Recognition of a Microbacteriaceae endonuclease domain-containing protein by a nanobody

The surface covered by the nanobody was made of helical residues, neighboring strands and a loop near the amino terminus. It belonged to an endonuclease domain-containing protein from Microbacteriaceae, of which the sequence used may be a single domain.

Target: MPGAGLAVRFQQVVAGHRVDALIGERLVVQLDGFAFHSTAADRTRDAAHDRELVARGYTVLRFTYSEVLHRWDVVERSIARAIAQGAHLAR

Starting nanobody: DVQLQESGGGLVQAGGSLRLSCAASGSISSLLSVGWWRQAPGKEREFVARIFIGRTTKLADSVKGRFTISIDSAENTLALQMNRLKPEDTAVYYCFASNGGQYWGQGTQVTVSS

Backbone model:
Amino acid sequence: MPGAGLAVRFQQVVAGHRVDALIGERLVVQLDGFAFHSTAADRTRDAAHDRELVARGYTVLRFTYSEVLHRWDVVERSIARAIAQGAHLAR
Amino acid sequence: DVQLQESGGGLVQAGGSLRLSCAASGSISSLLSVGWWRQAPGKEREFVARIFIGRTTKLADSVKGRFTISIDSAENTLALQMNRLKPEDTAVYYCFASNGGQYWGQGTQVTVSS
């Protein structure tokens, strides 16, 4: 039974880095960590990982903890828009 | 298409507990967002709880401390444990999933009597 919805995988290793979710083949979703705050070193590492993924042809959407808890409309719309534009599909 | 089916609704006395379950046609652990909404007669549908990417949970303020949302991977179900129920919790409860589209169950009635 094909086409039961979008293929979504959690905690996937992509280009040597673990990502929070991979939608389809190329759309990566990252959440800022499980803790309420992050260090500058954490943010630098995350930015570097995101740039590496983009360089390899992935689309990366990164959301803050605050956005997930208080701005769900932004999170949902951003993911839906990326999917509508085919960001999850193979190149 | 994701098909969702709720169960576990019913009549319960105030102060009591009830556990709702939602079965999905595919793996619930691969749905981007799953959750519960409810609708009381004459009111708009309101958010109750959600799990995003299998781990980040949000509960409506009106149910925090009383309701718990969880995924049962072994049973492939989404659960809503409802404790210390109040008459204002009376509503039809809908299972919801977002995975590129939005999918709703048929709803299950929860009635809390005084």

Every structure, and every gain, loss or lack of effect described here, was computed rather than measured. Residues are numbered sequentially along each chain, not by an antibody scheme. Each mutant was made from, and compared with, the best design so far, called the reference. The starting nanobody was the first reference.

The first mutant combined p.Ser33Ala, p.Ile53Ala and p.Gly100Ile and was predicted to bind much more weakly. In the reference, Ser33 of CDR1 lay against target Trp72, Ile53 of CDR2 met target Phe10, Asp20 and Leu31, and Gly100 of CDR3 grazed target Leu6 and Ile83. The mutant could not be placed reliably. Shortening Ile53 plausibly removed useful nonpolar surface, although any of the changes could have contributed.

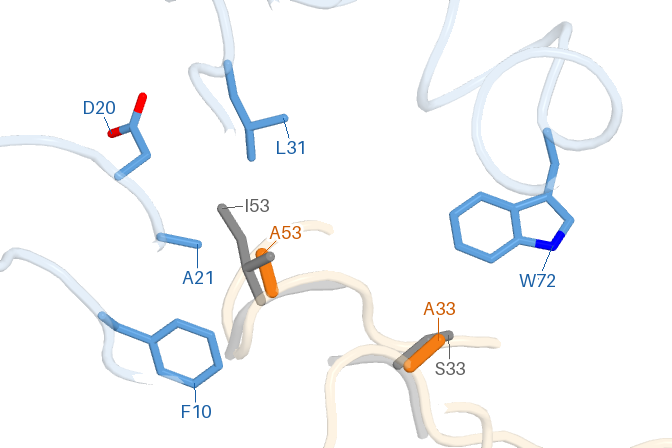
Changes p.Ile53Ala and p.Ser33Ala near target Phe10, Leu31 and Trp72, with old side chains gray, new ones orange and target residues blue. In every panel, a dashed line is a polar contact in that particular model; the discussion ignores those that don't recur across predictions.

The set p.Ser33Trp, p.Thr57Ile and p.Asn99Tyr was computed to be strongly unfavorable. Asn99 in CDR3 had hydrogen-bonded to the backbone of target Leu6, while Thr57 in CDR2 only brushed target Leu69. No dependable binding mode emerged. Loss of that bond and crowding beside target Trp72 were both possible causes.

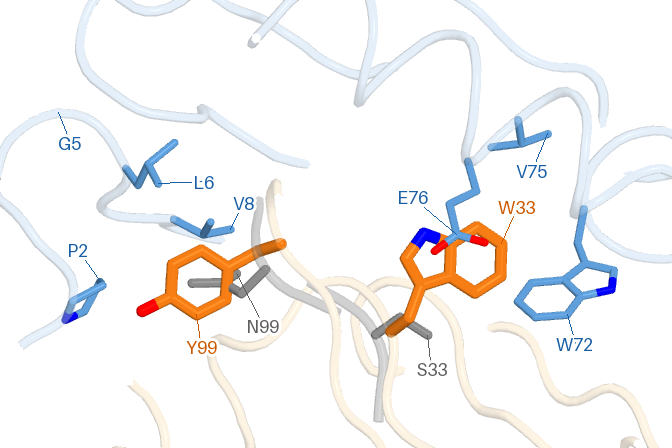
Changes p.Asn99Tyr and p.Ser33Trp with target Leu6, Val8 and Trp72.

With p.Arg50Lys, p.Arg55Trp and p.Thr57Arg, all in CDR2, predicted affinity decreased sharply. The nanobody sat differently on the target. Position 50 exchanged contact with target Trp72 for a salt bridge to Glu76, and position 55 gave up its salt bridge to target Asp20 to lie against Phe10, Ala21, Val29 and Leu31. Arg57 found no lasting partner. Chemically reasonable new contacts apparently did not make up for the arrangement they replaced.

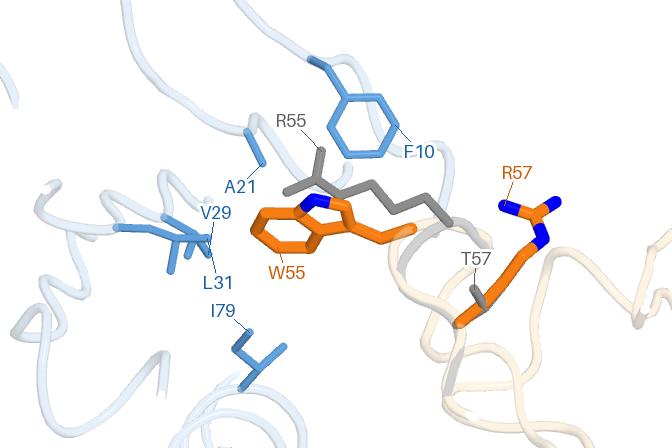
Changes p.Arg55Trp and p.Thr57Arg near target Phe10, Val29 and Leu31, with the old binder superposed on the new pose.

On its own, p.Ser33Ile was predicted to be severely damaging. The small serine beside target Trp72 became a branched hydrocarbon, and the complex lost its defined geometry. The larger group may have fitted poorly in this setting. The starting nanobody remained the reference.

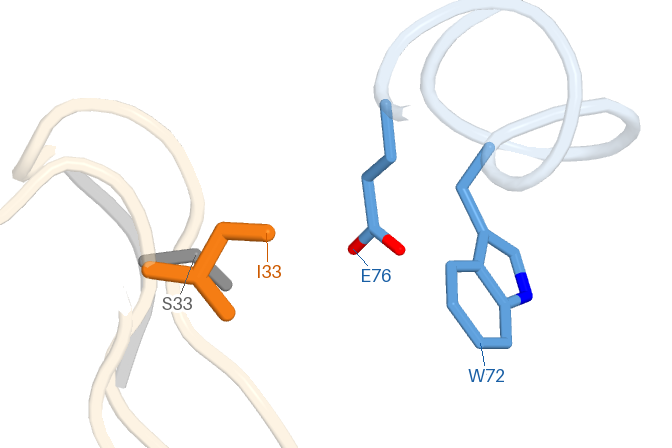
Change p.Ser33Ile beside target Trp72 and Glu76.

The p.Ile53Phe mutant was predicted to bind more tightly and became the reference. Phenylalanine kept the contacts with target Phe10 and Leu31, left Asp20, and reached Val29 and the helical residues Trp72, Val75 and Ile79. Its broad ring seemed suited to spanning the nonpolar surface between strands and helix. The nanobody also shifted: its Ser30 met target Val8, its Leu32 traded target Ile23 for Trp72, and its Phe52 left target Val75 and Ile79 while gaining Leu69.

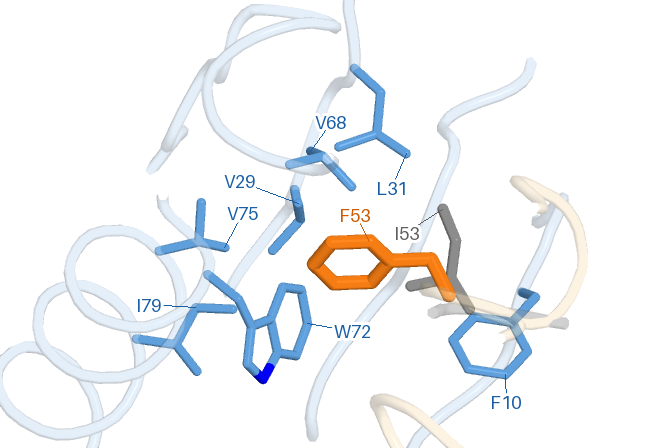
Change p.Ile53Phe among target Phe10, Val29, Leu31, Trp72 and Ile79.

Next door, p.Phe52Tyr was predicted to be tolerated, with essentially no effect, and was not kept. Either ring rested on target Val68, Leu69 and Trp72, which suggested that the ring made the contact and the hydroxyl added little.

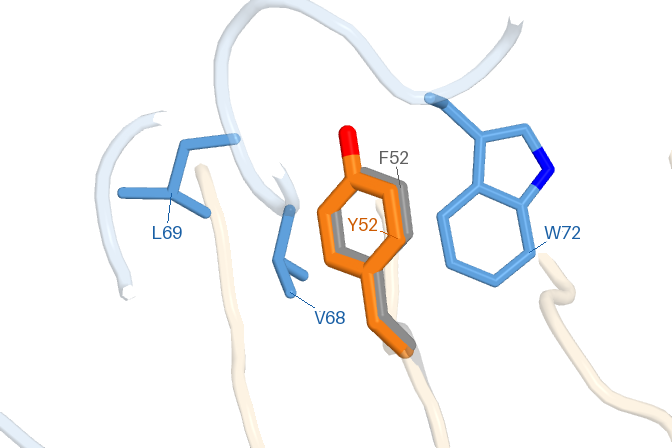
Change p.Phe52Tyr against target Val68, Leu69 and Trp72.

The CDR2 change p.Thr56Ile was computed to be favorable and was carried forward. Threonine had contacted target Tyr65, whereas isoleucine also covered Val68 and Leu69. Replacing a hydroxyl with hydrocarbon, while preserving the branched shape, probably matched this nonpolar helical patch better. Elsewhere, binder Arg55 left target Gln11 and hydrogen-bonded to Tyr65, binder Asn99 settled against target Leu6, and binder Ser98 lost a hydrogen bond to target Trp72.

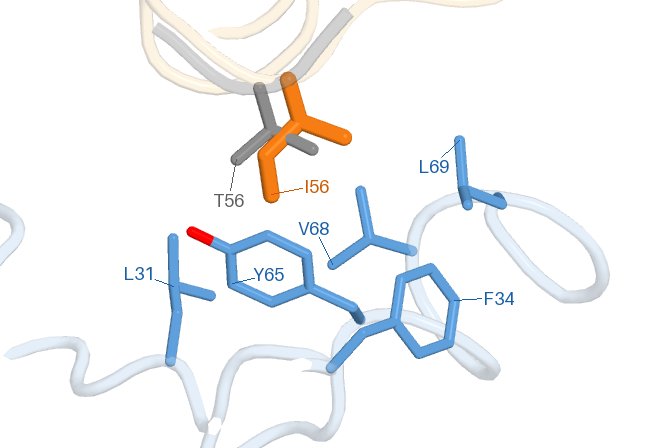
Change p.Thr56Ile with target Tyr65, Val68 and Leu69.

Introducing p.Lys58Ile in CDR2 greatly decreased predicted affinity. Lysine had both lain against target Leu69 and hydrogen-bonded to its backbone. Isoleucine, shorter and without a side-chain donor, merely skimmed target Val68 and Leu69. The nanobody shifted, and its Phe53, Arg55 and Ile56 lost interactions with target Val75, Tyr65 and Val68, respectively. The lysine therefore appeared to help hold the whole loop in place.

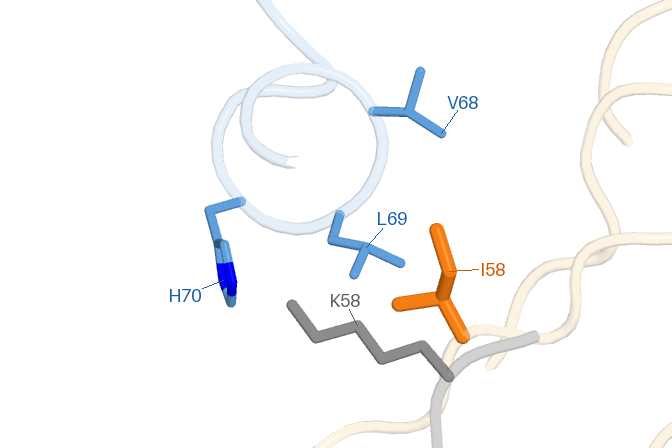
Change p.Lys58Ile near target Val68, Leu69 and His70.

When p.Ser33Ile was tried again, now in the reference carrying Phe53 and Ile56, it was computed to be highly unfavorable. Isoleucine still touched target Trp72, but binder Leu32 and Arg50 no longer did, and binder Ser98 lost a hydrogen bond to target Glu76. The cost seemed to fall on the surrounding contacts.

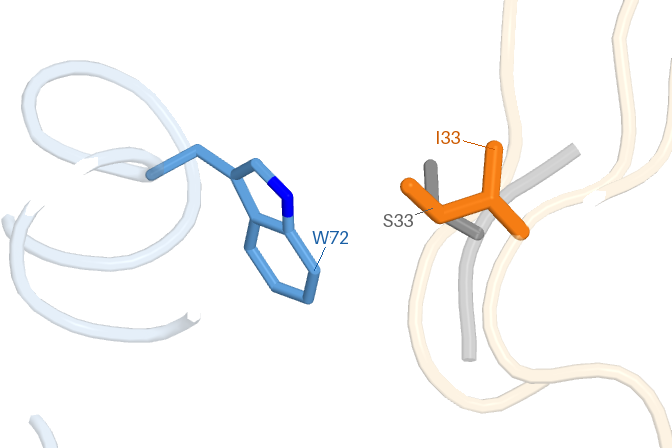
Change p.Ser33Ile against target Trp72.

The combination of p.Ser33Ile, p.Phe52Tyr and p.Gly100Leu was predicted to be advantageous, and all three changes entered the reference. Positions 33 and 52 kept their partners. Where glycine had hardly reached target Leu6, Leu100 engaged it together with Glu76, Ile79 and Ala80 of the helix. Binder Arg50, Ser98 and Asn99 lost interactions with target Trp72, Glu76 and Leu6, respectively. Since neither of the other changes had helped alone, the added leucine surface was the likeliest source of the gain. It was never tested separately, however, and the changes may have acted together.

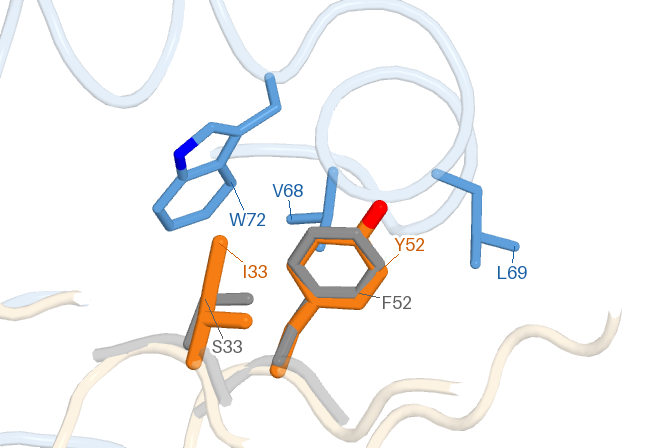
Changes p.Phe52Tyr and p.Ser33Ile with target Val68, Leu69 and Trp72.

A mutant bearing p.Leu32Thr, p.Leu100Asp and p.Gly101Tyr was predicted to bind far more weakly. Leu32 in CDR1 had contacted target Val8 and Trp72, while Gly101 in CDR3 had no consistent partner. No trustworthy complex was obtained. Aspartate at 100 would have brought negative charge to a largely nonpolar site beside target Glu76, a plausible liability that could not be separated from the other changes.

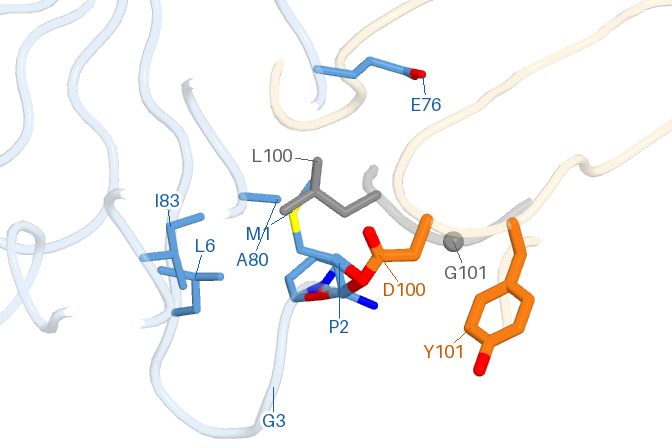
Changes p.Leu100Asp and p.Gly101Tyr near target Leu6, Glu76 and Ala80.

The single change p.Phe53Asn was predicted to be very damaging. The ring had been surrounded by target Phe10, Val29, Leu31, Val68, Trp72, Val75 and Ile79, and without it the nanobody's position became uncertain. A small polar amide presumably could neither fill this space nor recover the cost of leaving water.

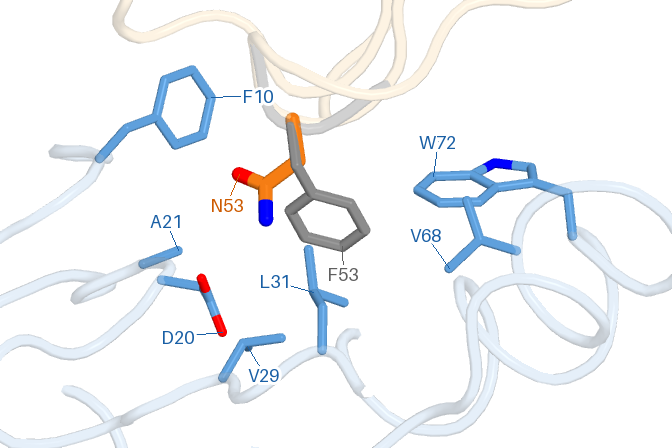
Change p.Phe53Asn among target Phe10, Val29, Leu31 and Trp72, with the mutant superposed on the reference pose.

Predicted affinity decreased steeply with p.Leu32Val, p.Ile33Trp and p.Tyr52Phe.

Each of the replaced residues had touched target Trp72, and the mutant had no well-defined orientation. Because phenylalanine and tyrosine had earlier been interchangeable at 52, suspicion fell on the shorter residue at 32 or the bulky one at 33.

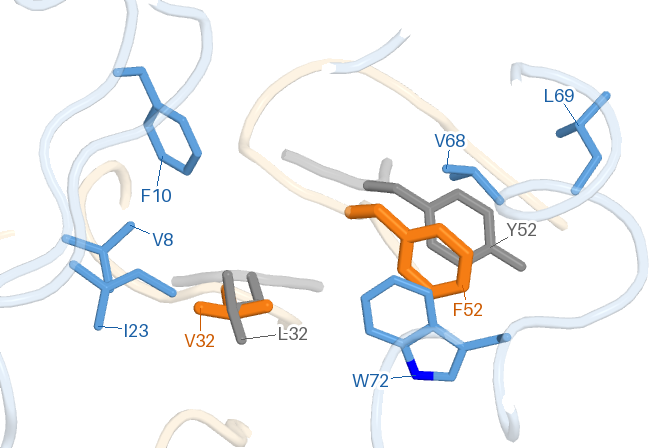
Changes p.Tyr52Phe and p.Leu32Val with target Val8, Leu69 and Trp72.

Together, p.Ser30Leu, p.Asn99Met and p.Leu100Val were computed to be markedly unfavorable. Previously marginal contacts grew: Leu30 in CDR1 met target Ala7 and Val8, and Met99 met target Leu6 and Val8. Binder Leu32 also gained target Ile79. Val100, however, lost the leucine's contacts and only grazed target Ile83. Reach at 100 may thus have mattered more than the additions elsewhere, though its effect was not isolated.

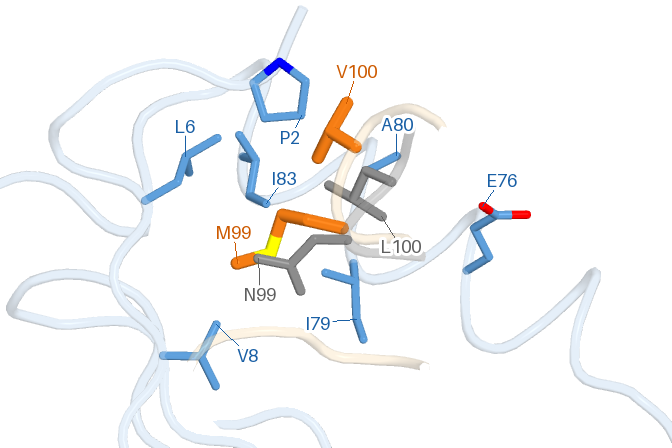
Changes p.Leu100Val and p.Asn99Met near target Leu6, Val8, Ile79 and Ile83.

For p.Ile56Ser, the prediction was much weaker binding. Isoleucine had covered target Tyr65, Val68 and Leu69, and serine left no reliable placement. The predicted preference for isoleucine over both threonine and serine was consistent with a need for nonpolar bulk here.

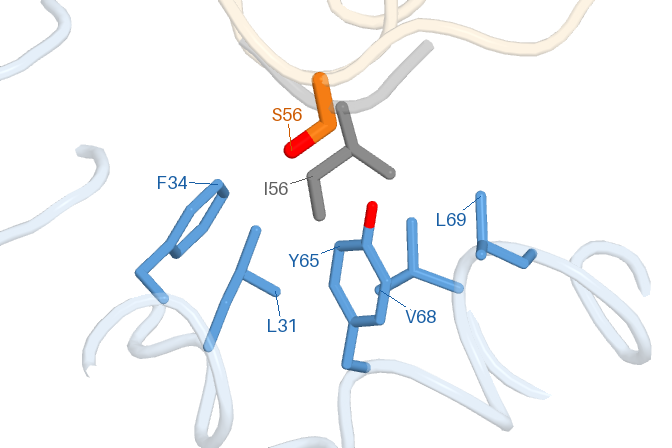
Change p.Ile56Ser beside target Tyr65, Val68 and Leu69.

The change p.Gly101Asp left predicted affinity about the same and was not adopted. Unlike glycine, aspartate hydrogen-bonded to the backbone of target Ala4. Binder Leu100 exchanged target Leu6 for Pro2 and Gly3, and binder Phe53 lost target Ile79. These gains and losses may have cancelled.

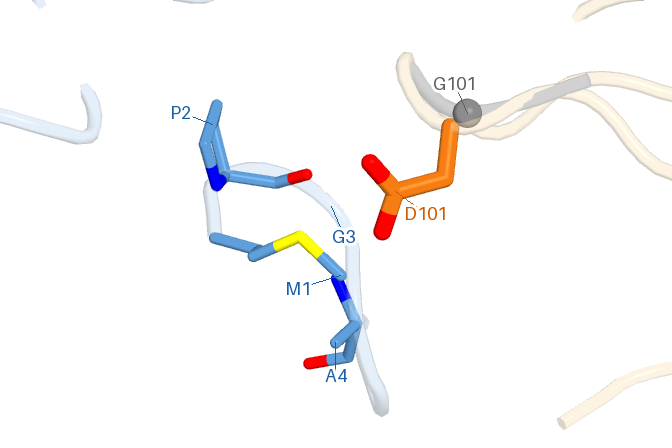
Change p.Gly101Asp with target Pro2, Gly3 and Ala4.

Combining p.Ile33Ala, p.Phe53Gly and p.Asn99Ser was predicted to be strongly damaging. The changes trimmed the side chain facing target Trp72, removed the ring between strands and helix, and shortened a residue only loosely touching target Leu6 and Val8. The complex could not be modelled with confidence. Loss of the ring was the likeliest cause, given the result with asparagine at 53.

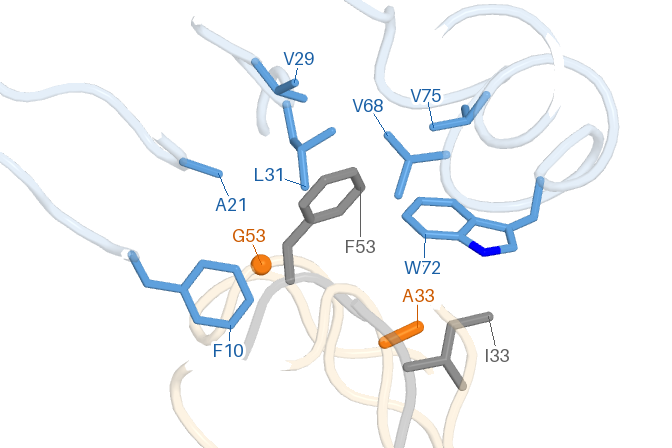
Changes p.Phe53Gly and p.Ile33Ala near target Phe10, Leu31 and Trp72.

The mutant with p.Ser29Leu, p.Ser30Gly and p.Phe53His showed a large decrease in predicted affinity. Both CDR1 serines had made only glancing contact with target Val8 and Phe10, and no convincing binding mode remained. Histidine preserved a ring at 53 but was perhaps too small and polar for the site, although the CDR1 changes may also have altered their loop.

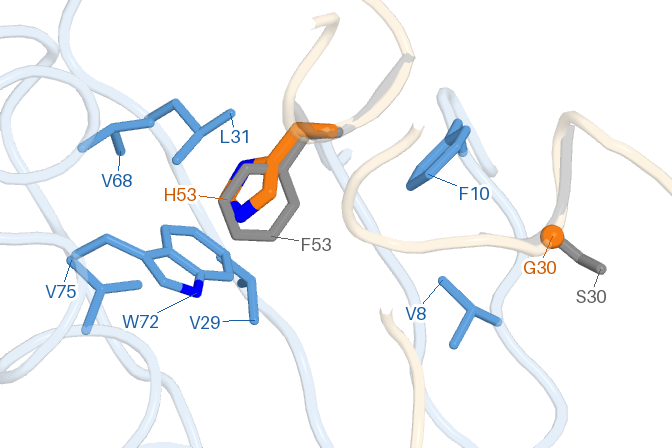
Changes p.Phe53His and p.Ser30Gly near target Val8, Phe10 and Trp72, with the mutant superposed on the reference pose.

The best design overall carried p.Ser33Ile, p.Phe52Tyr, p.Ile53Phe, p.Thr56Ile and p.Gly100Leu. It was predicted to bind far more tightly than the starting nanobody, and its interface was modelled with confidence.

Final nanobody: DVQLQESGGGLVQAGGSLRLSCAASGSISSLLIVGWWRQAPGKEREFVARIYFGRITKLADSVKGRFTISIDSAENTLALQMNRLKPEDTAVYYCFASNLGQYWGQGTQVTVSS

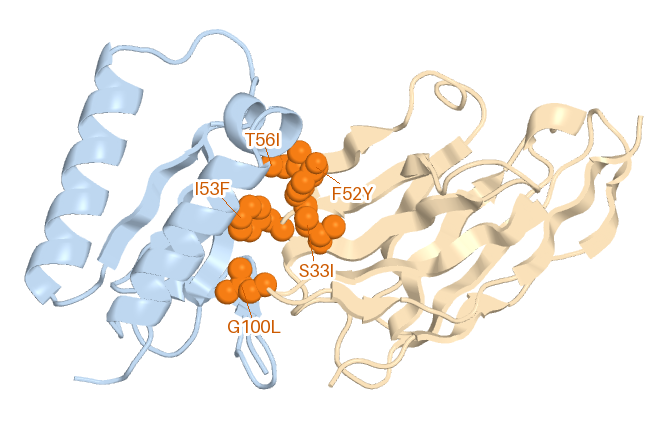
The final complex, with the target pale blue, the binder pale orange and side chains differing from the start as orange spheres.

Against this target, the predictions favored a nonpolar core supported by polar contacts. The core comprised phenylalanine at binder position 53 between the strands and helix, isoleucine at 56 on target Tyr65, Val68 and Leu69, and either phenylalanine or tyrosine at 52. Leucine at 100, bridging target Leu6 and the helix, and leucine at 32, beside target Val8 and Trp72, also appeared suitable, on evidence from combined changes only. Binder Lys58 supplied a hydrogen bond to the backbone of target Leu69, and binder Arg55 paired with target Asp20 and Tyr65. The predictions disfavored small or polar residues at 53 and 56, isoleucine at 58, and combinations that shortened or charged position 100. Position 33 called for caution, since isoleucine was accepted there only alongside Tyr52 and Leu100.